# Teaching a Nanobody to Hold TsaE

The target is TsaE from a Schleiferiaceae bacterium, a protein that helps bacteria make a modified base found in certain tRNAs; the sequence shown may be only one domain of it.

Target sequence: MDGMIQIYSPEEYEKVAEILLTTYKHIKLWLFDGPMGAGKTTFIRALMQKAGVKDVVSSPTFALVNEYERADGEPVYHLDCYRLSGIDEAIQAGIDEIVTSGKWCLIEWPKIIEPLLWGTALLITFEKIDNHRSVLTELKTYE

The site lies near the start of the chain. One helix supplies E12, K15, V16, I19, L20, T22, T23 and Y24, strands supply I5, Q6, I7 and T137, and loops add D2, G3, M4 and Y8. It is a mixed surface: greasy in the middle, with an acid and a base close by.

The binder is a nanobody, a single antibody domain that usually makes contact through three loops, CDR1 to CDR3. Residues are numbered sequentially along each chain.

Starting nanobody: QVQLQESGGGLVQPGGSLRLSCAASGTDFELLALGWYRQAPGKERELVASITFSGNTEYAESVEGRFTISRDNVKNTLYLQMNSLKPEDTAMYYCRDFIPGSWGQGTQVTVSS

Predicted structure:
Amino acid sequence: MDGMIQIYSPEEYEKVAEILLTTYKHIKLWLFDGPMGAGKTTFIRALMQKAGVKDVVSSPTFALVNEYERADGEPVYHLDCYRLSGIDEAIQAGIDEIVTSGKWCLIEWPKIIEPLLWGTALLITFEKIDNHRSVLTELKTYE
Amino acid sequence: QVQLQESGGGLVQPGGSLRLSCAASGTDFELLALGWYRQAPGKERELVASITFSGNTEYAESVEGRFTISRDNVKNTLYLQMNSLKPEDTAMYYCRDFIPGSWGQGTQVTVSS
Repeated sequence: MDGMIQIYSPEEYEKVAEILLTTYKHIKLWLFDGPMGAGKTTFIRALMQKAGVKDVVSSPTFALVNEYERADGEPVYHLDCYRLSGIDEAIQAGIDEIVTSGKWCLIEWPKIIEPLLWGTALLITFEKIDNHRSVLTELKTYE
Repeated sequence: QVQLQESGGGLVQPGGSLRLSCAASGTDFELLALGWYRQAPGKERELVASITFSGNTEYAESVEGRFTISRDNVKNTLYLQMNSLKPEDTAMYYCRDFIPGSWGQGTQVTVSS
């Protein structure tokens, strides 16, 4: 996987979060792919903390959709699609409206909901290598 | 927007040494994760060496022990020290940041007797 960034420490994790926020602040759809335990959720929390996101506003029982509030009052959505069985379940949960809202969406396990996506997204792919992590970033366009 | 400019390539005899430089502008250099790639004629670009924000390095097996990647955050410059050069090191060498993934224009290294 050409262009993967190696991350050996929490400090490096925070630096990657900082440059992603600076570089891609105009991208609203952020997709997080990679195996279980690769650090996706931990990185998402670091991103939100660096972006000044407040405590969770609502936290559904199964953590499919968590809503947070930015300092300016705008919502941020964290979606964990791991347990979704299909597109119909996602639509019933309102995910189609969330991902088209123009608000910042941080989406783990995005493959099953990709048919609902439109426009430019930032794809962040994680791999676990020995005792550290590798991260690849790329822009994807959905039609 | 990140801009990267390589320099230091040239013609050198086998066993010789060169030092490549990559000047970066358009962003805060200490936030860049950086690497050197090379592309020989008829080959795909390959990663030669990379360096993290904190200075951790990785090397391709073909250059391990001969090449050293380093960064100078005061001068905003990435370096590749190439020692014990071999004809198979002949390639266009490129500097890259990994976020957003910008490329330099390249500098030619030719190892030939």

Everything here is computed, not measured: structures are predicted, and each verdict on binding rests on how the predicted interface is judged. The starting nanobody has no placement on the target that can be trusted. Each design below edits the template, meaning the best design so far.

## T52L and N56R

Q: Two polar CDR2 residues change, T52 to a greasy leucine and N56 to a positively charged arginine. What follows?

A: Predicted binding is stronger, and both edits join the template. L52 now rests against the target's E12. R56 forms a salt bridge with E12, hydrogen-bonds to the backbone of Q6 and lies against Y8. Opposite charges probably favor R56, but the start offers no reliable contacts for comparison, and the two edits arrive together.

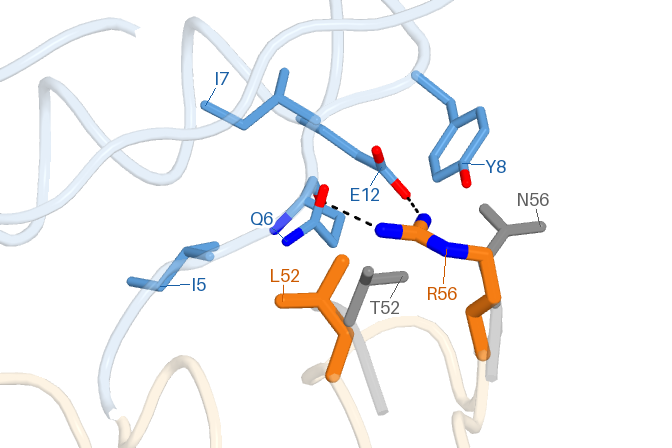
Close-up of T52L and N56R near I5, Q6, I7, Y8 and E12 of the target, with old side chains gray, new ones orange and target residues blue. Only one of the repeated predictions is pictured each time, with dashes for its possible hydrogen bonds; the discussion ignores those that don't recur across predictions.

## R56I

Q: The same CDR2 position now trades its charge for a greasy, branched side chain. Does the interface tolerate it?

A: This edit is expected to hurt badly, and the template keeps R56. With I56 the model finds no dependable placement, so the arginine's links to E12, Q6 and Y8 have no visible replacement. Isoleucine carries no charge to answer E12, which is a likely reason, and here a single edit isolates the effect.

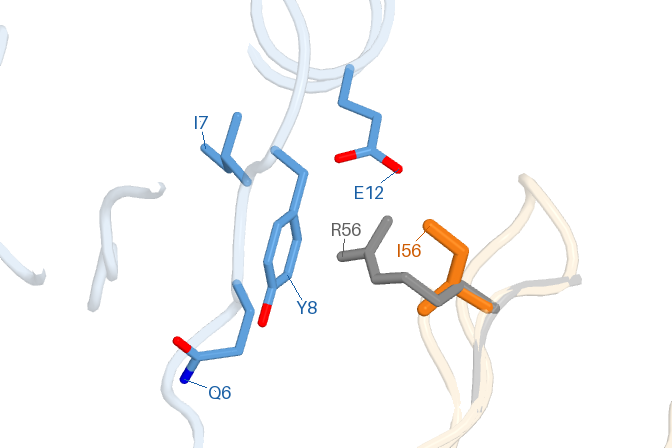
Close-up of R56I, laid onto the earlier design's pose, with Q6, I7, Y8 and E12 of the target.

## A33I

Q: In CDR1, a small alanine grows into isoleucine. Is the extra bulk welcome?

A: It is computed to be favorable, and I33 enters the template. A33 only grazes the target's I5, while I33 sits firmly against it. Elsewhere, F53 gains contact with V16 and I19, and F98 with M4, though the binder's E30 loses its salt bridge to K15. More greasy surface facing a greasy residue plausibly accounts for the gain.

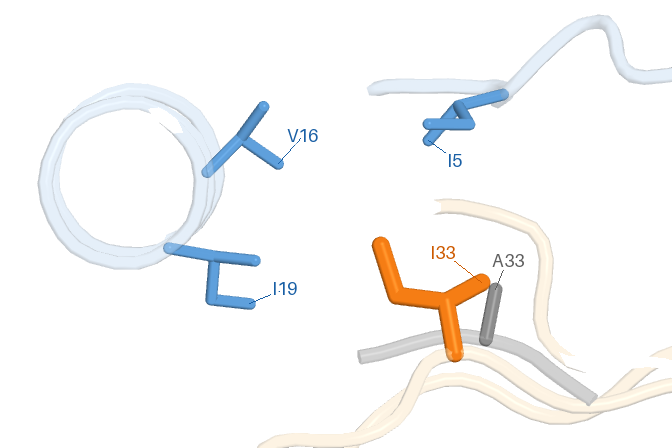
Close-up of A33I with I5, V16 and I19 of the target.

## L31K and P100L

Q: CDR1 gains a positive charge at position 31, and CDR3 swaps proline for leucine at 100. How does the pair fare?

A: The design is predicted to bind far more weakly, so L31 and P100 stay. In the template L31 lightly touches K15 and I19, and P100 lies against T23 and Y24; the new pair yields no trustworthy pose. K31 might be repelled by the like charge of K15, but the two edits cannot be separated.

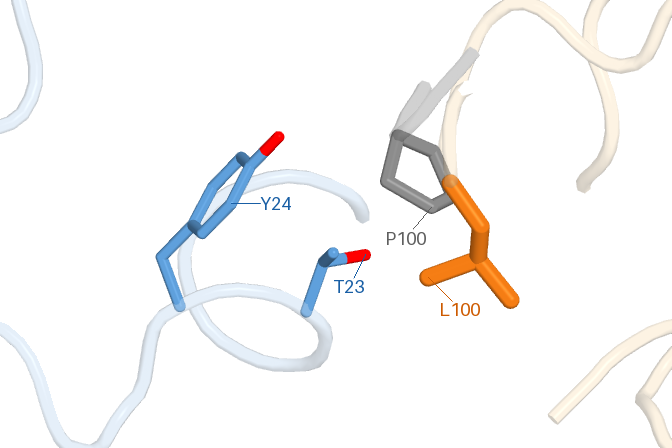
Close-up of P100L, laid onto the earlier design's pose, with T23 and Y24 of the target.

## F53E

Q: A large aromatic side chain in CDR2 becomes a negatively charged one. What does the target make of it?

A: Predicted binding is weaker, and F53 remains in the template. F53 covers E12, K15, V16 and I19. With E53 the nanobody settles in a different pose, where the glutamate forms a salt bridge with R133, hydrogen-bonds to Y13 and touches Y13 and T42. An acid is probably a poor partner for greasy V16 and I19.

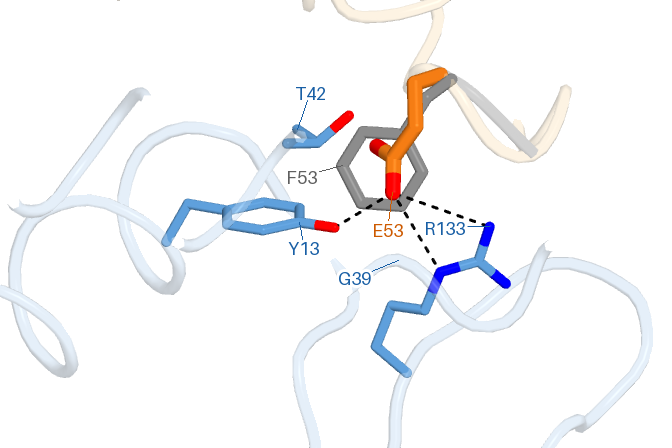
Close-up of F53E, with the old binder laid onto the new pose, beside Y13, G39, T42 and R133 of the target.

## I99L and P100S

Q: Two neighbors in CDR3 change, isoleucine to the similar leucine and proline to small, polar serine. Is this a gentle adjustment?

A: No: the design is computed to be strongly unfavorable, and the template is unchanged. I99 nestles among I5, I19, L20, T23 and Y24, with P100 against T23 and Y24. Neither replacement has a reliable pose. The contacts do not explain why so modest a change costs so much.

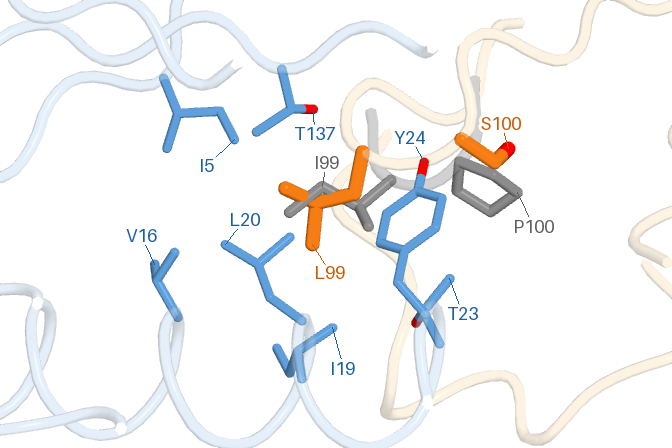
Close-up of I99L and P100S with I5, V16, I19, L20, T23, Y24 and T137 of the target.

## L31Q and L52N

Q: Two leucines, one in CDR1 and one in CDR2, both become uncharged polar residues. Is greasy contact worth more here than hydrogen bonding?

A: The polar pair is expected to help, and Q31 and N52 both enter the template. L31's light touch on K15 and I19 gives way to a hydrogen bond from Q31 to K15. L52's contact with E12 becomes a hydrogen bond from N52. Polar side chains plausibly suit these charged partners, though the pair shares the credit.

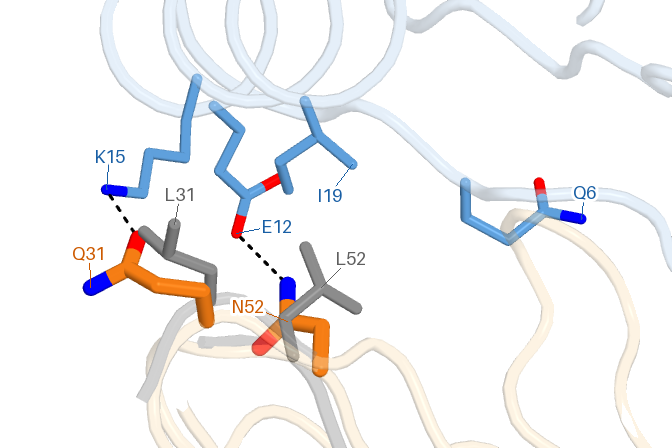
Close-up of L31Q and L52N with Q6, E12, K15 and I19 of the target.

## N52F and F53G

Q: In CDR2 the aromatic ring effectively moves one position along, with phenylalanine at 52 and glycine at 53. Does its exact place matter?

A: Predicted binding is much weaker, and N52 and F53 stay. F52 leans on I5 and E12, but the hydrogen bond from N52 is gone and G53 has no lasting contact. I33 gains contact with I19, and R56 with E12, without rescuing the design. Glycine has no side chain to cover V16 and I19, a likely part of the loss.

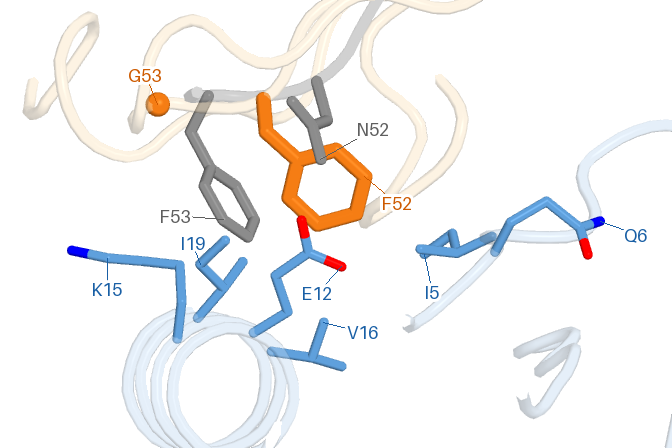
Close-up of N52F and F53G with I5, Q6, E12, K15, V16 and I19 of the target.

## N52Y and F53H

Q: The same two CDR2 positions now take tyrosine and histidine, so both carry rings. Is that enough?

A: The design is predicted to bind far more weakly, and neither edit is kept. No convincing pose shows N52's bond to E12 or F53's broad contact being replaced. Histidine is smaller and more polar than phenylalanine, which may suit V16 and I19 less well, but the tyrosine could equally be at fault.

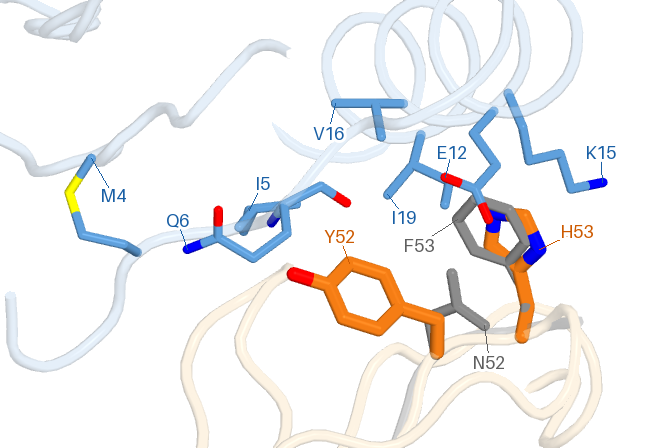
Close-up of N52Y and F53H, laid onto the earlier design's pose, with M4, I5, Q6, E12, K15, V16 and I19 of the target.

## E58P and F98L

Q: One edit puts proline in place of a glutamate in CDR2; the other replaces an aromatic CDR3 residue with leucine. What is the verdict?

A: Together they are expected to hurt severely, so E58 and F98 remain. E58 lies against Q6, and F98 against G3, M4 and I5. The edited design has no pose to rely on, and the contacts do not show which change does the damage.

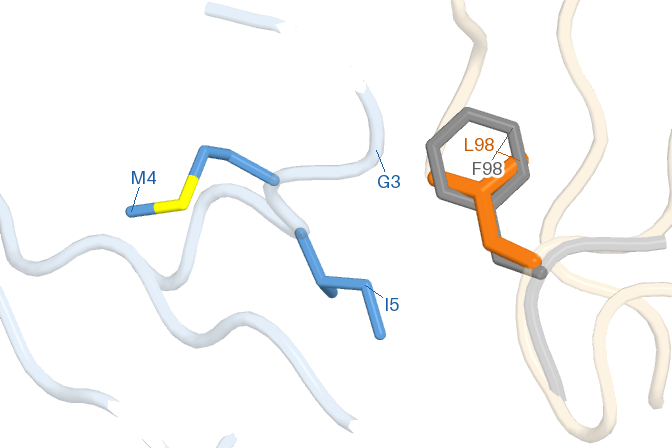
Close-up of F98L with G3, M4 and I5 of the target.

## I99Y and P100I

Q: CDR3 takes a large aromatic tyrosine at 99 and a greasy isoleucine at 100. Is there room?

A: Apparently not: predicted binding is much weaker, and the template stands. I99 fits against I5, I19, L20 and T23, and P100 against T23 and Y24, but the new pair has no settled placement. Tyrosine's bulk may be too much beside these residues, although P100I could contribute.

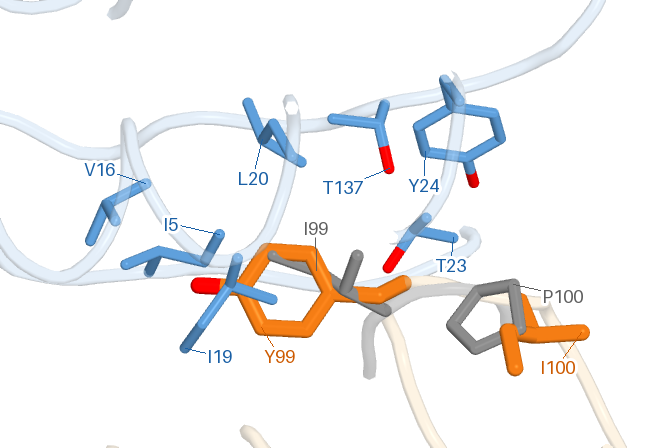
Close-up of I99Y and P100I with I5, V16, I19, L20, T23, Y24 and T137 of the target.

## S54F and I99F

Q: Phenylalanine arrives twice, at 54 in CDR2 and at 99 in CDR3. Do two extra rings add grip?

A: This design is computed to be highly unfavorable, and both edits are dropped. S54 has no lasting contact to lose, whereas I99 touches I5, I19, L20 and T23. No firm pose emerges. Excess size at 99 is again a reasonable suspicion, not an isolated cause.

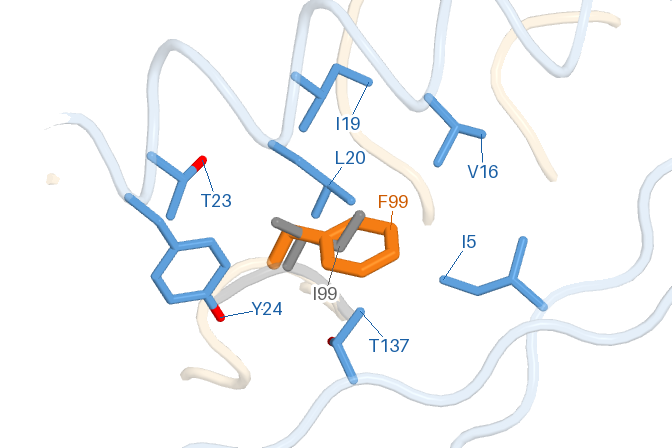
Close-up of I99F with I5, V16, I19, L20, T23, Y24 and T137 of the target.

## Q31L, F98K, I99V and P100T

Q: CDR1 returns to leucine at 31, while CDR3 takes lysine at 98, the slightly smaller valine at 99 and threonine at 100. Where does this lead?

A: The design is predicted to bind more tightly, and all four edits enter the template. L31 gives up Q31's bond to K15 but rests on I19 and T22. K98 exchanges F98's contacts with G3, M4 and I5 for a hydrogen bond to the backbone of M4. V99 keeps I19 and T23, loses I5 and L20, and its own backbone hydrogen-bonds to Y24 and T137. T100 only brushes T23 and Y24. In the framework, Y37 shifts its hydrogen bond from the backbone of G3 to that of D2, and L47 now touches D2. The added hydrogen bonds may outweigh the lost contact, but the credit cannot be divided.

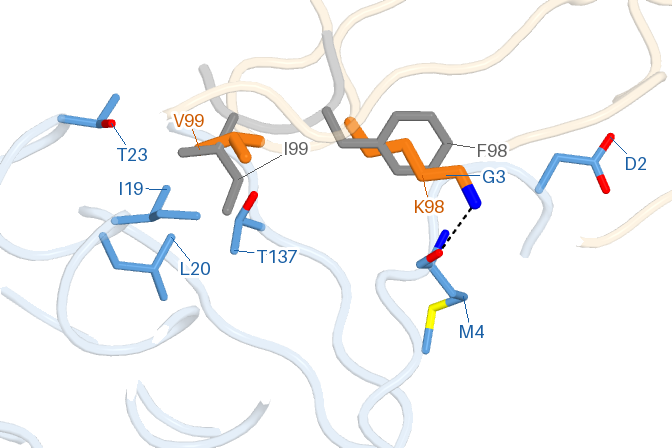
Close-up of F98K and I99V with D2, G3, M4, I19, L20, T23 and T137 of the target.

## F53V, E58R, K98R and V99G

Q: Two greasy side chains shrink, at 53 and 99, while 58 reverses its charge and 98 keeps a positive one. Can the interface absorb all this?

A: It is expected to hurt badly, and the template keeps all four original residues. At stake are F53's broad contact, E58's light touch on Q6, K98's bond to M4 and V99's hold on I19 and T23; the new design shows no credible pose. Losing greasy surface at 53 and 99 may matter most, but nothing isolates it.

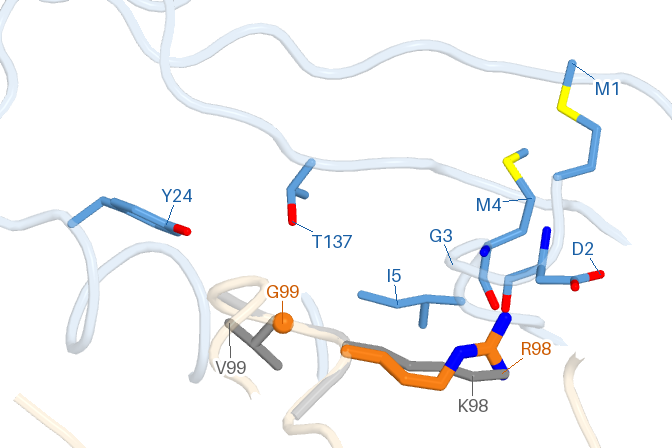
Close-up of K98R and V99G, laid onto the earlier design's pose, with M1, D2, G3, M4, I5, Y24 and T137 of the target.

## N52Y and R96G

Q: Tyrosine is placed at 52 in CDR2, and an arginine at 96 in CDR3 becomes glycine. What changes?

A: Predicted binding is far weaker, and N52 and R96 stay. N52 hydrogen-bonds to E12, and R96 barely reaches D2 and G3; the edited design has no dependable pose. Removing a positive charge near acidic D2 may hurt, but N52Y could be responsible instead.

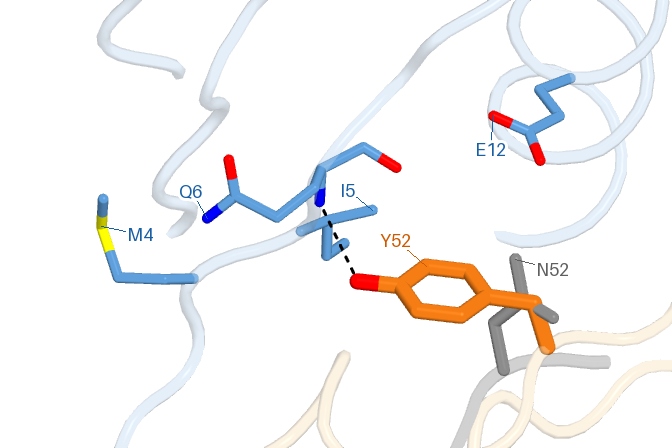
Close-up of N52Y with M4, I5, Q6 and E12 of the target.

## The best design

The best design is the one that brings in L31, K98, V99 and T100, on top of I33, N52 and R56 from earlier. Its predicted interface is confident, and its predicted binding is far stronger than the start's.

Best nanobody: QVQLQESGGGLVQPGGSLRLSCAASGTDFELLILGWYRQAPGKERELVASINFSGRTEYAESVEGRFTISRDNVKNTLYLQMNSLKPEDTAMYYCRDKVTGSWGQGTQVTVSS

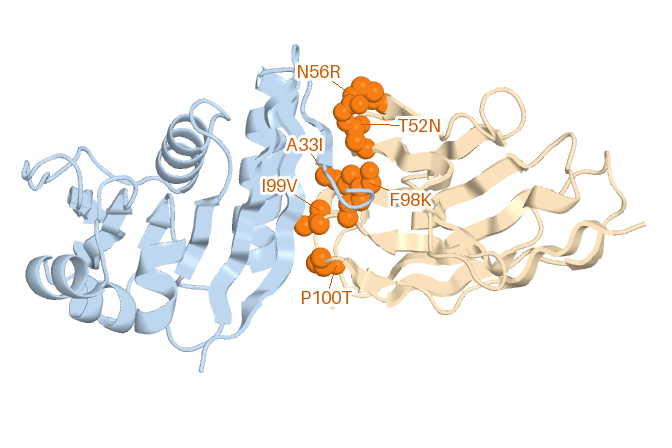
The whole final complex, with the target pale blue, the binder pale orange and the side chains that differ from the start as orange spheres.

## What this target wants from a binder

The predictions favor a greasy center with polar or charged contacts around it. Only A33I, R56I and F53E are tested alone, so those lessons are the firmest. Position 33 favors isoleucine over alanine against I5. Position 56 favors arginine, which answers E12, over isoleucine. Position 53 favors phenylalanine over glutamate across E12, K15, V16 and I19; glycine, histidine and valine also appear there only in losing designs, always with other edits.

The rest is more tentative. Position 52 does well with asparagine bonded to E12, while both aromatic replacements sit in losing designs. Position 31 accepts leucine or glutamine, but lysine, near K15, is doubtful. At 99, isoleucine and valine serve, while leucine, phenylalanine, tyrosine and glycine all accompany losses. At 98, phenylalanine and then lysine work, so an aromatic ring is not essential. Position 100 accepts proline or threonine. The predictions advise against stripping charge from 56, putting an acid at 53 or, less certainly, crowding 99 with a large ring.